User: The target is bacterial 5-carboxymethyl-2-hydroxymuconate isomerase: MPHIVLENINSTKAAFDAVQPFANKIDGGILKVVDKYINASEQSALIESLAIENGVNQNFFVQLSQKKSSLTVRLFPLTDPEKTNGVKLIMATIAKQIKNTDSTIEYGKNNLEDFLIH

The starting minibinder is: MTNDEKFRALLERLIKDYEAQLDRYERAARGEYDGIPTDVAARKAAYVRENLAEGREYLEERRQ

Predicted structure:
């Protein structure tokens, strides 16, 4: 399961607010974040994502979930896409948007090291 | 609609869609379709079943 932990995050709501829709052109397609949803407790958010890669479309959700002072960015289990480079890059882009809000946020445990944006 | 109502409505839709996908994989695992090995279908069904259990917990707990 692809995932990125962000350390030193106090608020899932702030991370949710930092995620903004985008449409990034790539060779052979487009990577997009289209919409976002947050629950009443503000402890879990779902980020609606679309990867178009060489004519193949994947709609999926990226989950943000808070655990103490860490935020996990992971593929939401109910939309299990093929783990293409585009899907991984969408996840890394979301993580970077969040990291950009505060210089103290650091990348922690992850399995997407080659995709992280510094 | 409140943010929570939107979130829950989304979860319910995703669960329903994934339940339909589970049914398709379970039928394929029983050999009801050509073109996918039954052992591959069985592994996919098991994975979908585990993911559904997690998704349903989000819906059931209300305090995530």
């Amino acid at each position: 399961m692809p995932h990125i932990v962000l350390e030193n995050i106090n608020s899932t709501k702030a991370a949710f607010d930092a995620v903004q829709p985008f449409a990034n052109k790539i060779d052979g397609g487009i990577l997009k974040v289209v919409d976002k949803y947050i629950n009443a407790s503000e402890q879990s958010a779902l980020i609606e994502s679309l990867a178009i890669e060489n004519g193949v479309n994947q709609n999926f959700f990226v989950q943000l979930s808070q655990k103490k002072s860490s935020l996990t960015v992971r593929l939401f289990p109910l939309t299990d896409p093929e783990k293409t480079n585009g899907v991984k890059l969408i996840m890394a882009t979301i993580a970077k948007q969040i990291k950009n809000t505060d210089s103290t946020i650091e990348y922690g445990k992850n399995n997407l090291e080659d995709f992280l944006i510094h | 609609m409140t943010n929570d109502e939107k979130f829950r409505a989304l979860l319910e839709r995703l669960i329903k869609d994934y339940e339909a996908q589970l049914d398709r994989y379970e039928r394929a695992a029983r050999g009801e379709y050509d073109g996918i090995p039954t052992d591959v279908a069985a592994r996919k069904a098991a994975y979908v079943r585990e993911n559904l259990a997690e998704g349903r917990e989000y819906l059931e707990e209300r305090r995530q």

Expert: All structures and binding outcomes here are computed predictions, not measurements.

User: Round 1 mutates the binder with Leu11Val and Gly55Ala. Leu11 rests on target Phe76, and Gly55 grazes target Leu78. Does this hurt binding?

Expert: Yes, predicted binding falls sharply, with no reliable pose. Valine may fall short of Phe76, or alanine may crowd Leu78.

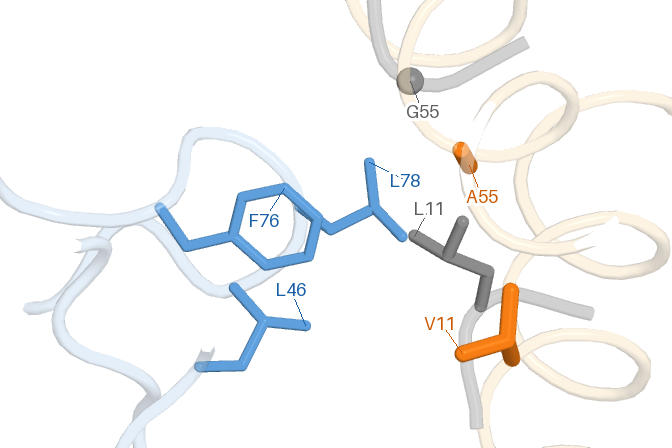
Leu11Val and Gly55Ala near target Phe76 and Leu78, with old side chains gray, new ones orange and target residues blue. Here and below, any dashes link polar atoms that lie close in one sampled model; some don't hold up in repeat predictions, and the text doesn't count them.

User: Round 2 tries Lys6Arg and Phe7Trp in helix 1. Lys6 brushes target Tyr37, while Phe7 covers target Tyr37, Ile38, Asn39, Ala45 and Leu46. Is this favourable?

Expert: Yes, the prediction is favourable, making this the running best. Arg6 adds a salt bridge to target Asp35 and a hydrogen bond to the target's Lys36 backbone. Trp7 trades Ala45 and Leu46 for packing and a hydrogen bond at target Ser44. Either mutation's polar contacts could explain the gain.

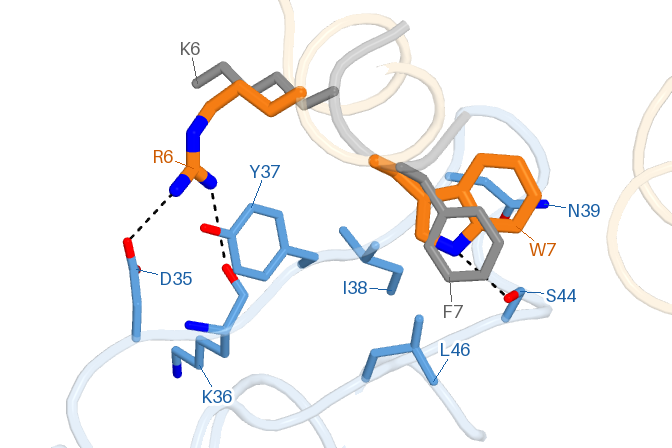
Lys6Arg and Phe7Trp near target Asp35, Tyr37 and Ser44.

User: Round 3 tries Asn51Tyr and Tyr58Phe in helix 2. Asn51 hydrogen-bonds to the target's Pro77 backbone; Tyr58 bonds to target Ser44 and touches Phe76. Is binding lost?

Expert: Yes, modelled binding declines steeply. Tyr51 bonds to target Asp80 instead, and Phe58 keeps only Phe76. The bulk at 51 or the missing hydroxyl at 58 may be responsible.

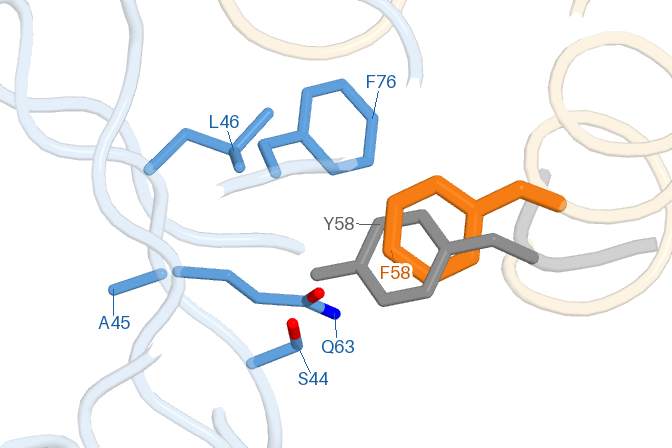
Tyr58Phe near target Ser44, Gln63 and Phe76.

User: Round 4 tries Leu10Phe and Tyr18Arg. Leu10 sits against target Tyr37, Leu46 and Phe61; Tyr18 touches target Leu78 and bonds to the Pro77 backbone. Should I expect a boost?

Expert: No, expect a large decline. No dependable pose emerges, so crowding by phenylalanine is only a guess.

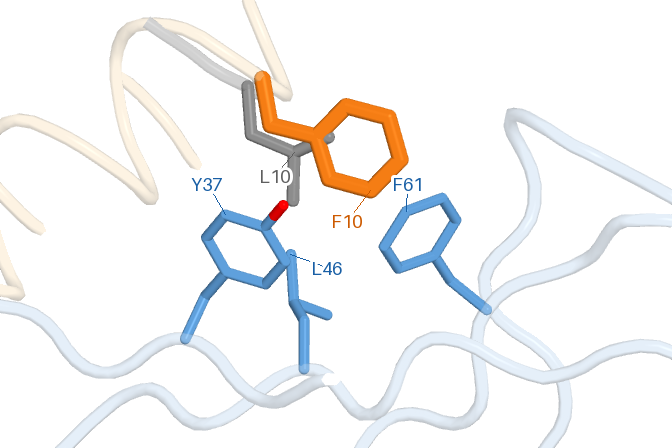
Leu10Phe overlaid on the earlier pose, near target Tyr37, Leu46 and Phe61.

User: Round 5 pairs Tyr18Glu, at that same site, with Thr38Arg, at a helix 2 position lacking steady target contact. Does this hurt?

Expert: No, it is predicted to help and becomes the running best. Glu18 keeps target Leu78 but loses the backbone bond, and Arg38 makes no lasting contact. Binder Trp7 regains target Ala45 and Leu46, while binder Tyr58 switches from target Ser44 to Gln63. The binder may seat better, though neither mutation can be credited alone.

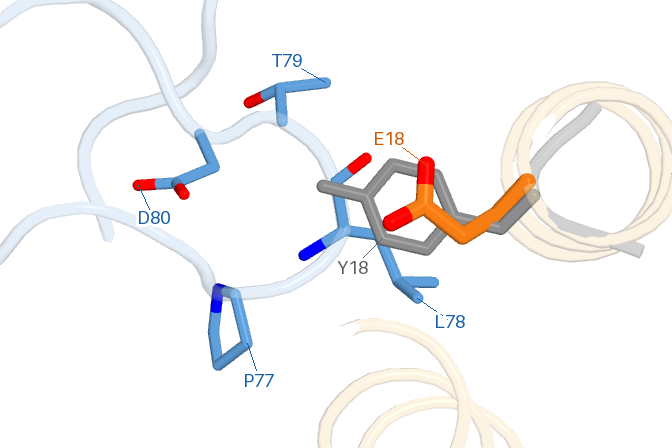
Tyr18Glu near target Pro77, Leu78 and Asp80.

User: Round 6 tries Arg6Lys and Leu14Trp. Arg6 pairs with target Asp35, and Leu14 nestles against target Phe61, Phe76 and Leu78. Is this favourable?

Expert: No, the prediction is strongly unfavourable, with no credible pose. Earlier designs dock with Lys6, so oversized Trp14 is the likelier cause.

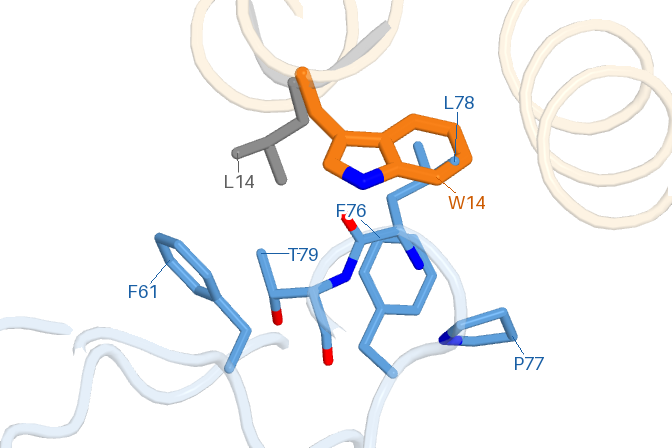
Leu14Trp overlaid on the earlier pose, near target Phe61, Phe76 and Leu78.

User: Round 7 tries Val48Ser in helix 2, where valine has no stable target contact. Is binding lost?

Expert: No, predicted binding is preserved. Serine also stays clear of the target, which probably explains it. The running best keeps Val48.

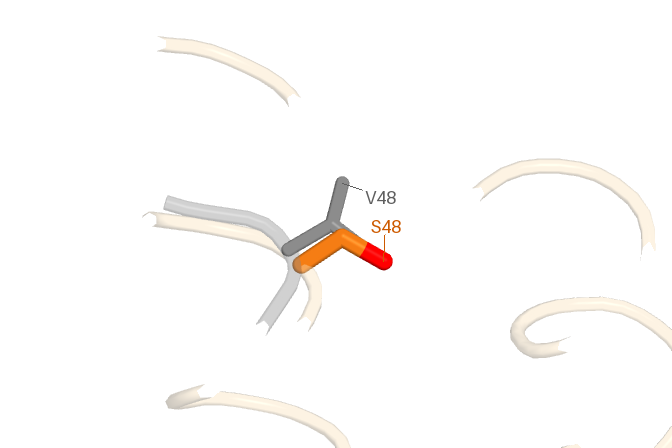
Val48Ser, with no target residue close enough to draw.

User: Round 8 tries Leu14Met and Tyr58Thr. Leu14 occupies its hydrophobic patch; Tyr58 now bonds to target Gln63 and Arg74 and touches Phe76. Should I expect a boost?

Expert: No, expect a decline. Met14 retains the patch and reaches target Thr79, whereas Thr58 keeps Phe76 but loses the hydrogen bonds, plausibly because it is too short.

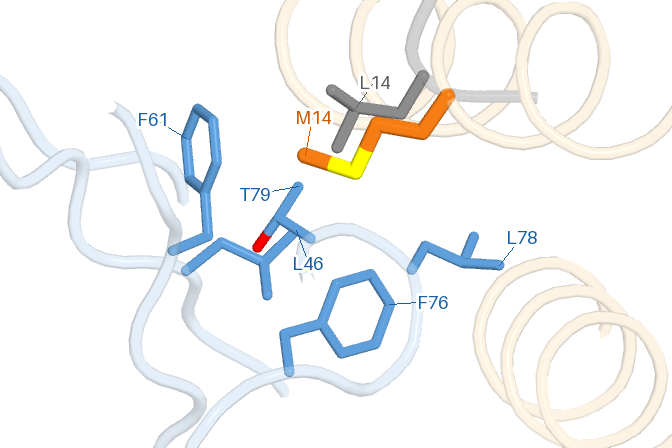
Leu14Met near target Phe61, Phe76, Leu78 and Thr79.

User: Round 9 tries Leu10Phe and Tyr47Ile. Leu10 meets target Tyr37, Leu46 and Phe61, and Tyr47 leans on target Asp80. Does this hurt?

Expert: Yes, computed binding suffers badly, leaving no trustworthy pose. Both pairs containing Phe10 fare poorly, suggesting limited room there without proving it.

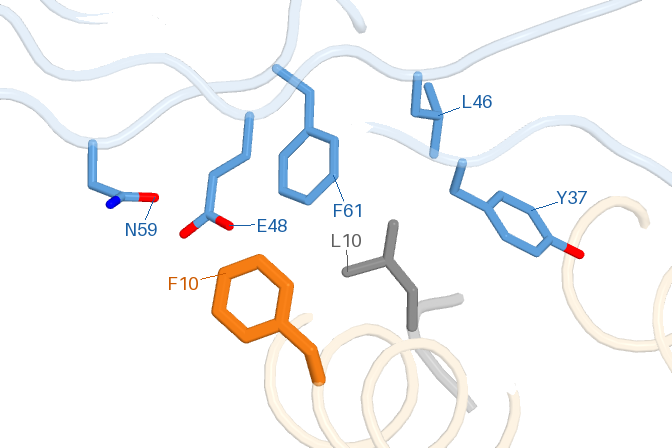
Leu10Phe near target Tyr37, Leu46 and Phe61.

User: Round 10 tries Glu18Arg and Arg63Phe. Glu18 touches target Leu78, and Arg63, in the binder's tail, touches target Ala40. Is this favourable?

Expert: No, it is predicted to be very unfavourable. Arg18 gains a salt bridge to target Asp80, but Phe63 disengages, and binder Asn3, Arg6 and Trp7 lose contacts. The bridge may not repay that loosening of helix 1.

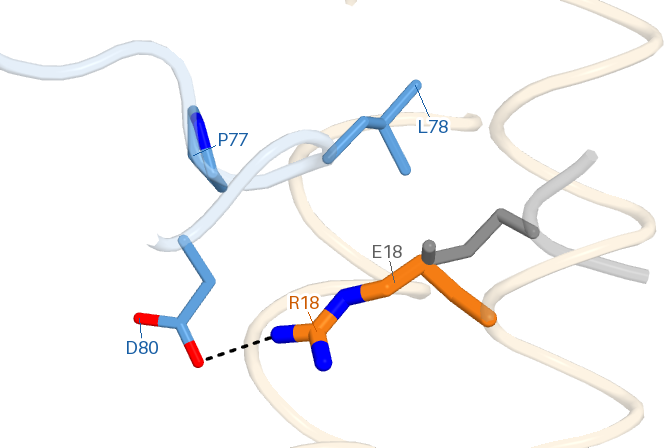
Glu18Arg near target Pro77, Leu78 and Asp80.

User: Round 11 tries Asp17Leu, at a helix 1 position with no persistent target partner. Is binding lost?

Expert: No, modelled binding holds about level. Leucine finds no partner either, so its hydrophobic surface apparently goes unused. Asp17 stays.

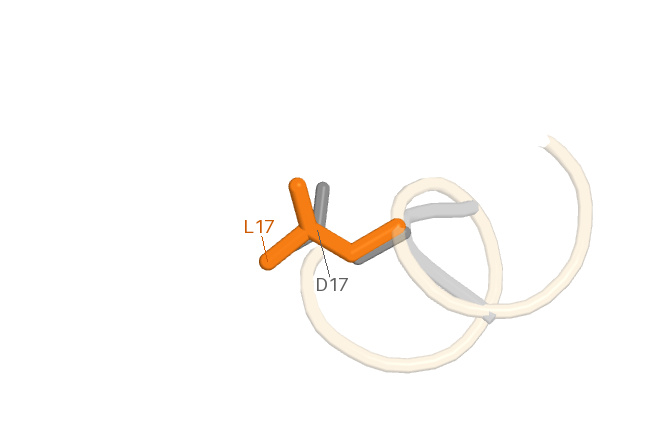
Asp17Leu, with no target residue near enough to show.

User: Round 12 tries Leu14Phe and Tyr58Phe. Both old residues touch target Phe76, and Tyr58 bonds to target Gln63 and Arg74. Should I expect a boost?

Expert: No, expect a steep decline, without a reliable pose. A ring may overfill the site at 14, and Phe58 lacks the hydroxyl for those bonds.

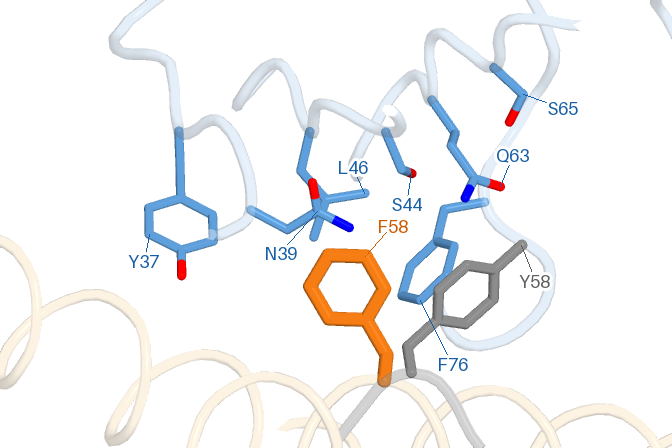
Tyr58Phe near target Ser44, Gln63 and Phe76.

User: Round 13 tries Glu61Gly in the tail, where Glu61 hydrogen-bonds to target Asn39. Does this hurt?

Expert: No, predicted binding improves, giving a new running best. Gly61 has no steady contact, but binder Gln64 now bonds to Asn39 through its own backbone, bonds to target Ser41 and rests on Gln43. Glycine's flexibility probably lets the tail settle onto this target loop.

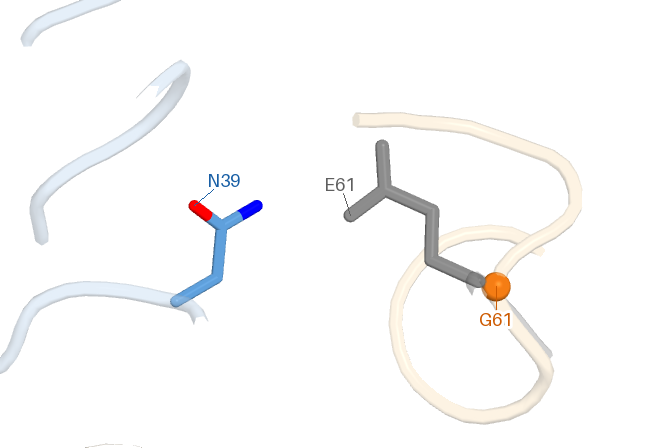
Glu61Gly near target Asn39.

User: Round 14 tries Arg6Leu and Gln64His. Arg6 engages target Asp35, Lys36 and Tyr37; Gln64 holds that loop and target Ser44. Is this favourable?

Expert: No, the prediction is unfavourable. His64 preserves most tail contacts, while Leu6 keeps only Tyr37. Losing arginine's salt bridge and hydrogen bond is the likelier cost.

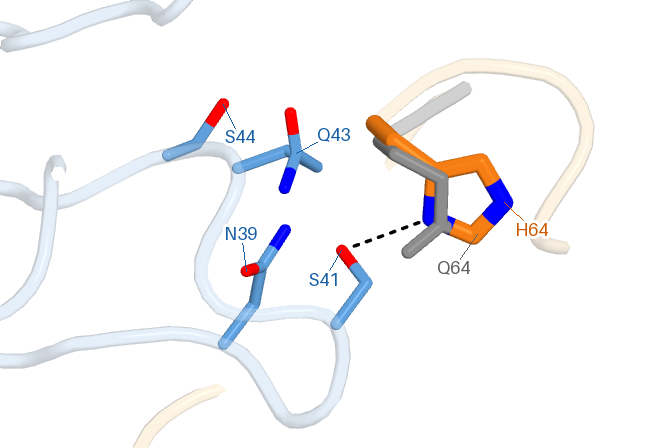
Gln64His near target Asn39, Ser41, Gln43 and Ser44.

User: Round 15 tries Asn51Ala, where asparagine bonds to the target's Pro77 backbone. Is binding lost?

Expert: No, computed binding is essentially preserved. The bond goes, but Ala51 touches target Pro77 and Leu78, and binder Leu52 also reaches Leu78, perhaps compensating. The running best keeps Asn51.

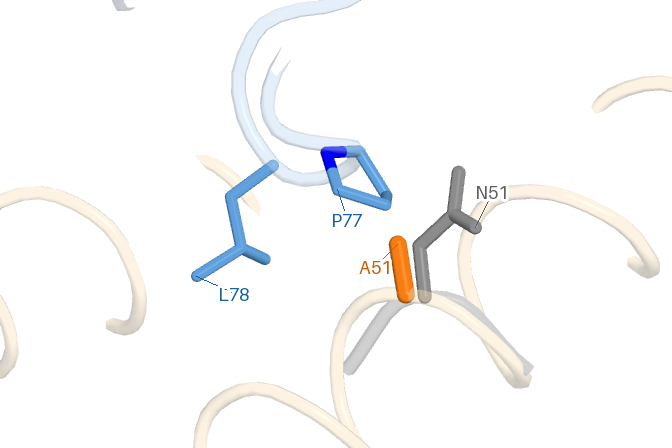
Asn51Ala near target Pro77 and Leu78.

User: Round 16 tries Trp7Ala. Trp7 spans target Tyr37 to Asn39 and Ser44 to Leu46. Should I expect a boost?

Expert: No, expect a severe decline, with no convincing pose. A methyl group presumably cannot replace the broad ring lying across these strands.

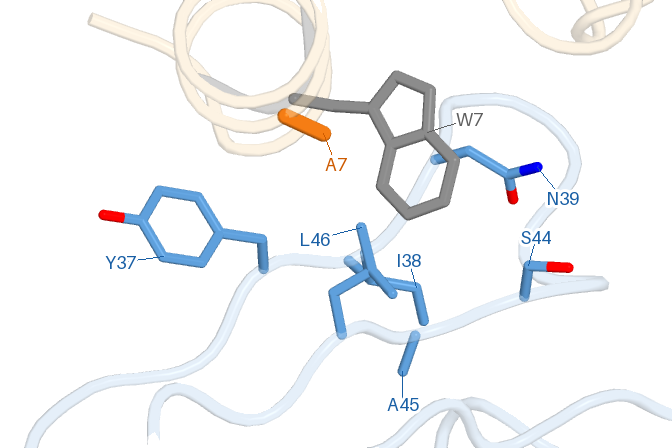
Trp7Ala overlaid on the earlier pose, near target Tyr37, Ser44 and Leu46.

User: Round 17 tries Trp7Ser and Leu10Tyr, replacing residues that both touch target Tyr37 and Leu46. Does this hurt?

Expert: Yes, predicted binding drops heavily, and the pose is uncertain. Losing the tryptophan could suffice, so tyrosine's effect is unknown.

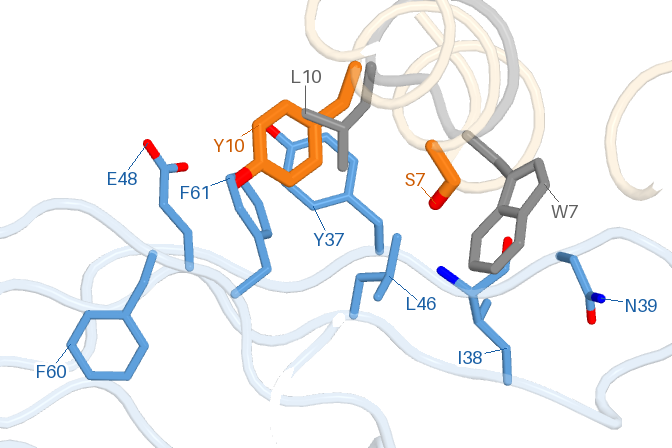
Trp7Ser and Leu10Tyr overlaid on the earlier pose, near target Tyr37, Leu46 and Phe61.

User: Which design is best overall?

Expert: The round 13 design, carrying Lys6Arg, Phe7Trp, Tyr18Glu, Thr38Arg and Glu61Gly, is predicted to bind far better than the start: MTNDERWRALLERLIKDEEAQLDRYERAARGEYDGIPRDVAARKAAYVRENLAEGREYLEGRRQ

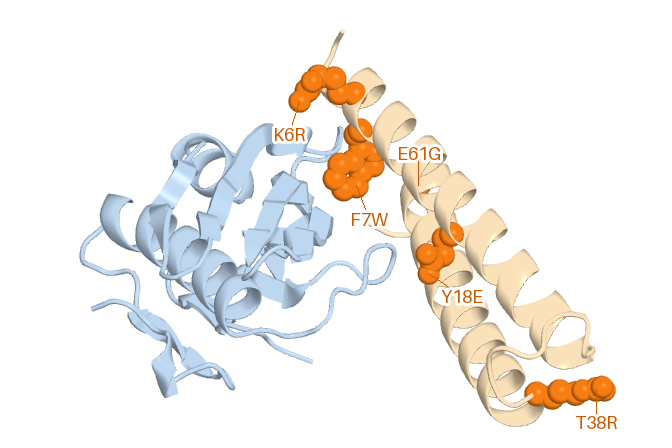
The final complex, with the target pale blue, the binder pale orange and mutated side chains as orange spheres.

User: What does this target want from a binder?

Expert: The predictions favour a large aromatic at binder position 7, across the target strands bearing Tyr37 and Leu46, and leucines at 10, 11 and 14 against the hydrophobic surface extending to target Phe61, Phe76 and Leu78.

Around that core, they favour binder Arg6 for target Asp35, the Tyr58 hydroxyl for target Gln63, and a flexible Gly61 that lets the tail reach the target's Asn39 loop. Binder Glu54 pairs with target Arg74, though its contribution is untested.

Avoid shrinking position 7. Paired mutations also argue, less firmly, against aromatics at 10 or 14, arginine at 18, and replacing Tyr58. Single changes away from the interface, at 17 and 48, bring no predicted gain.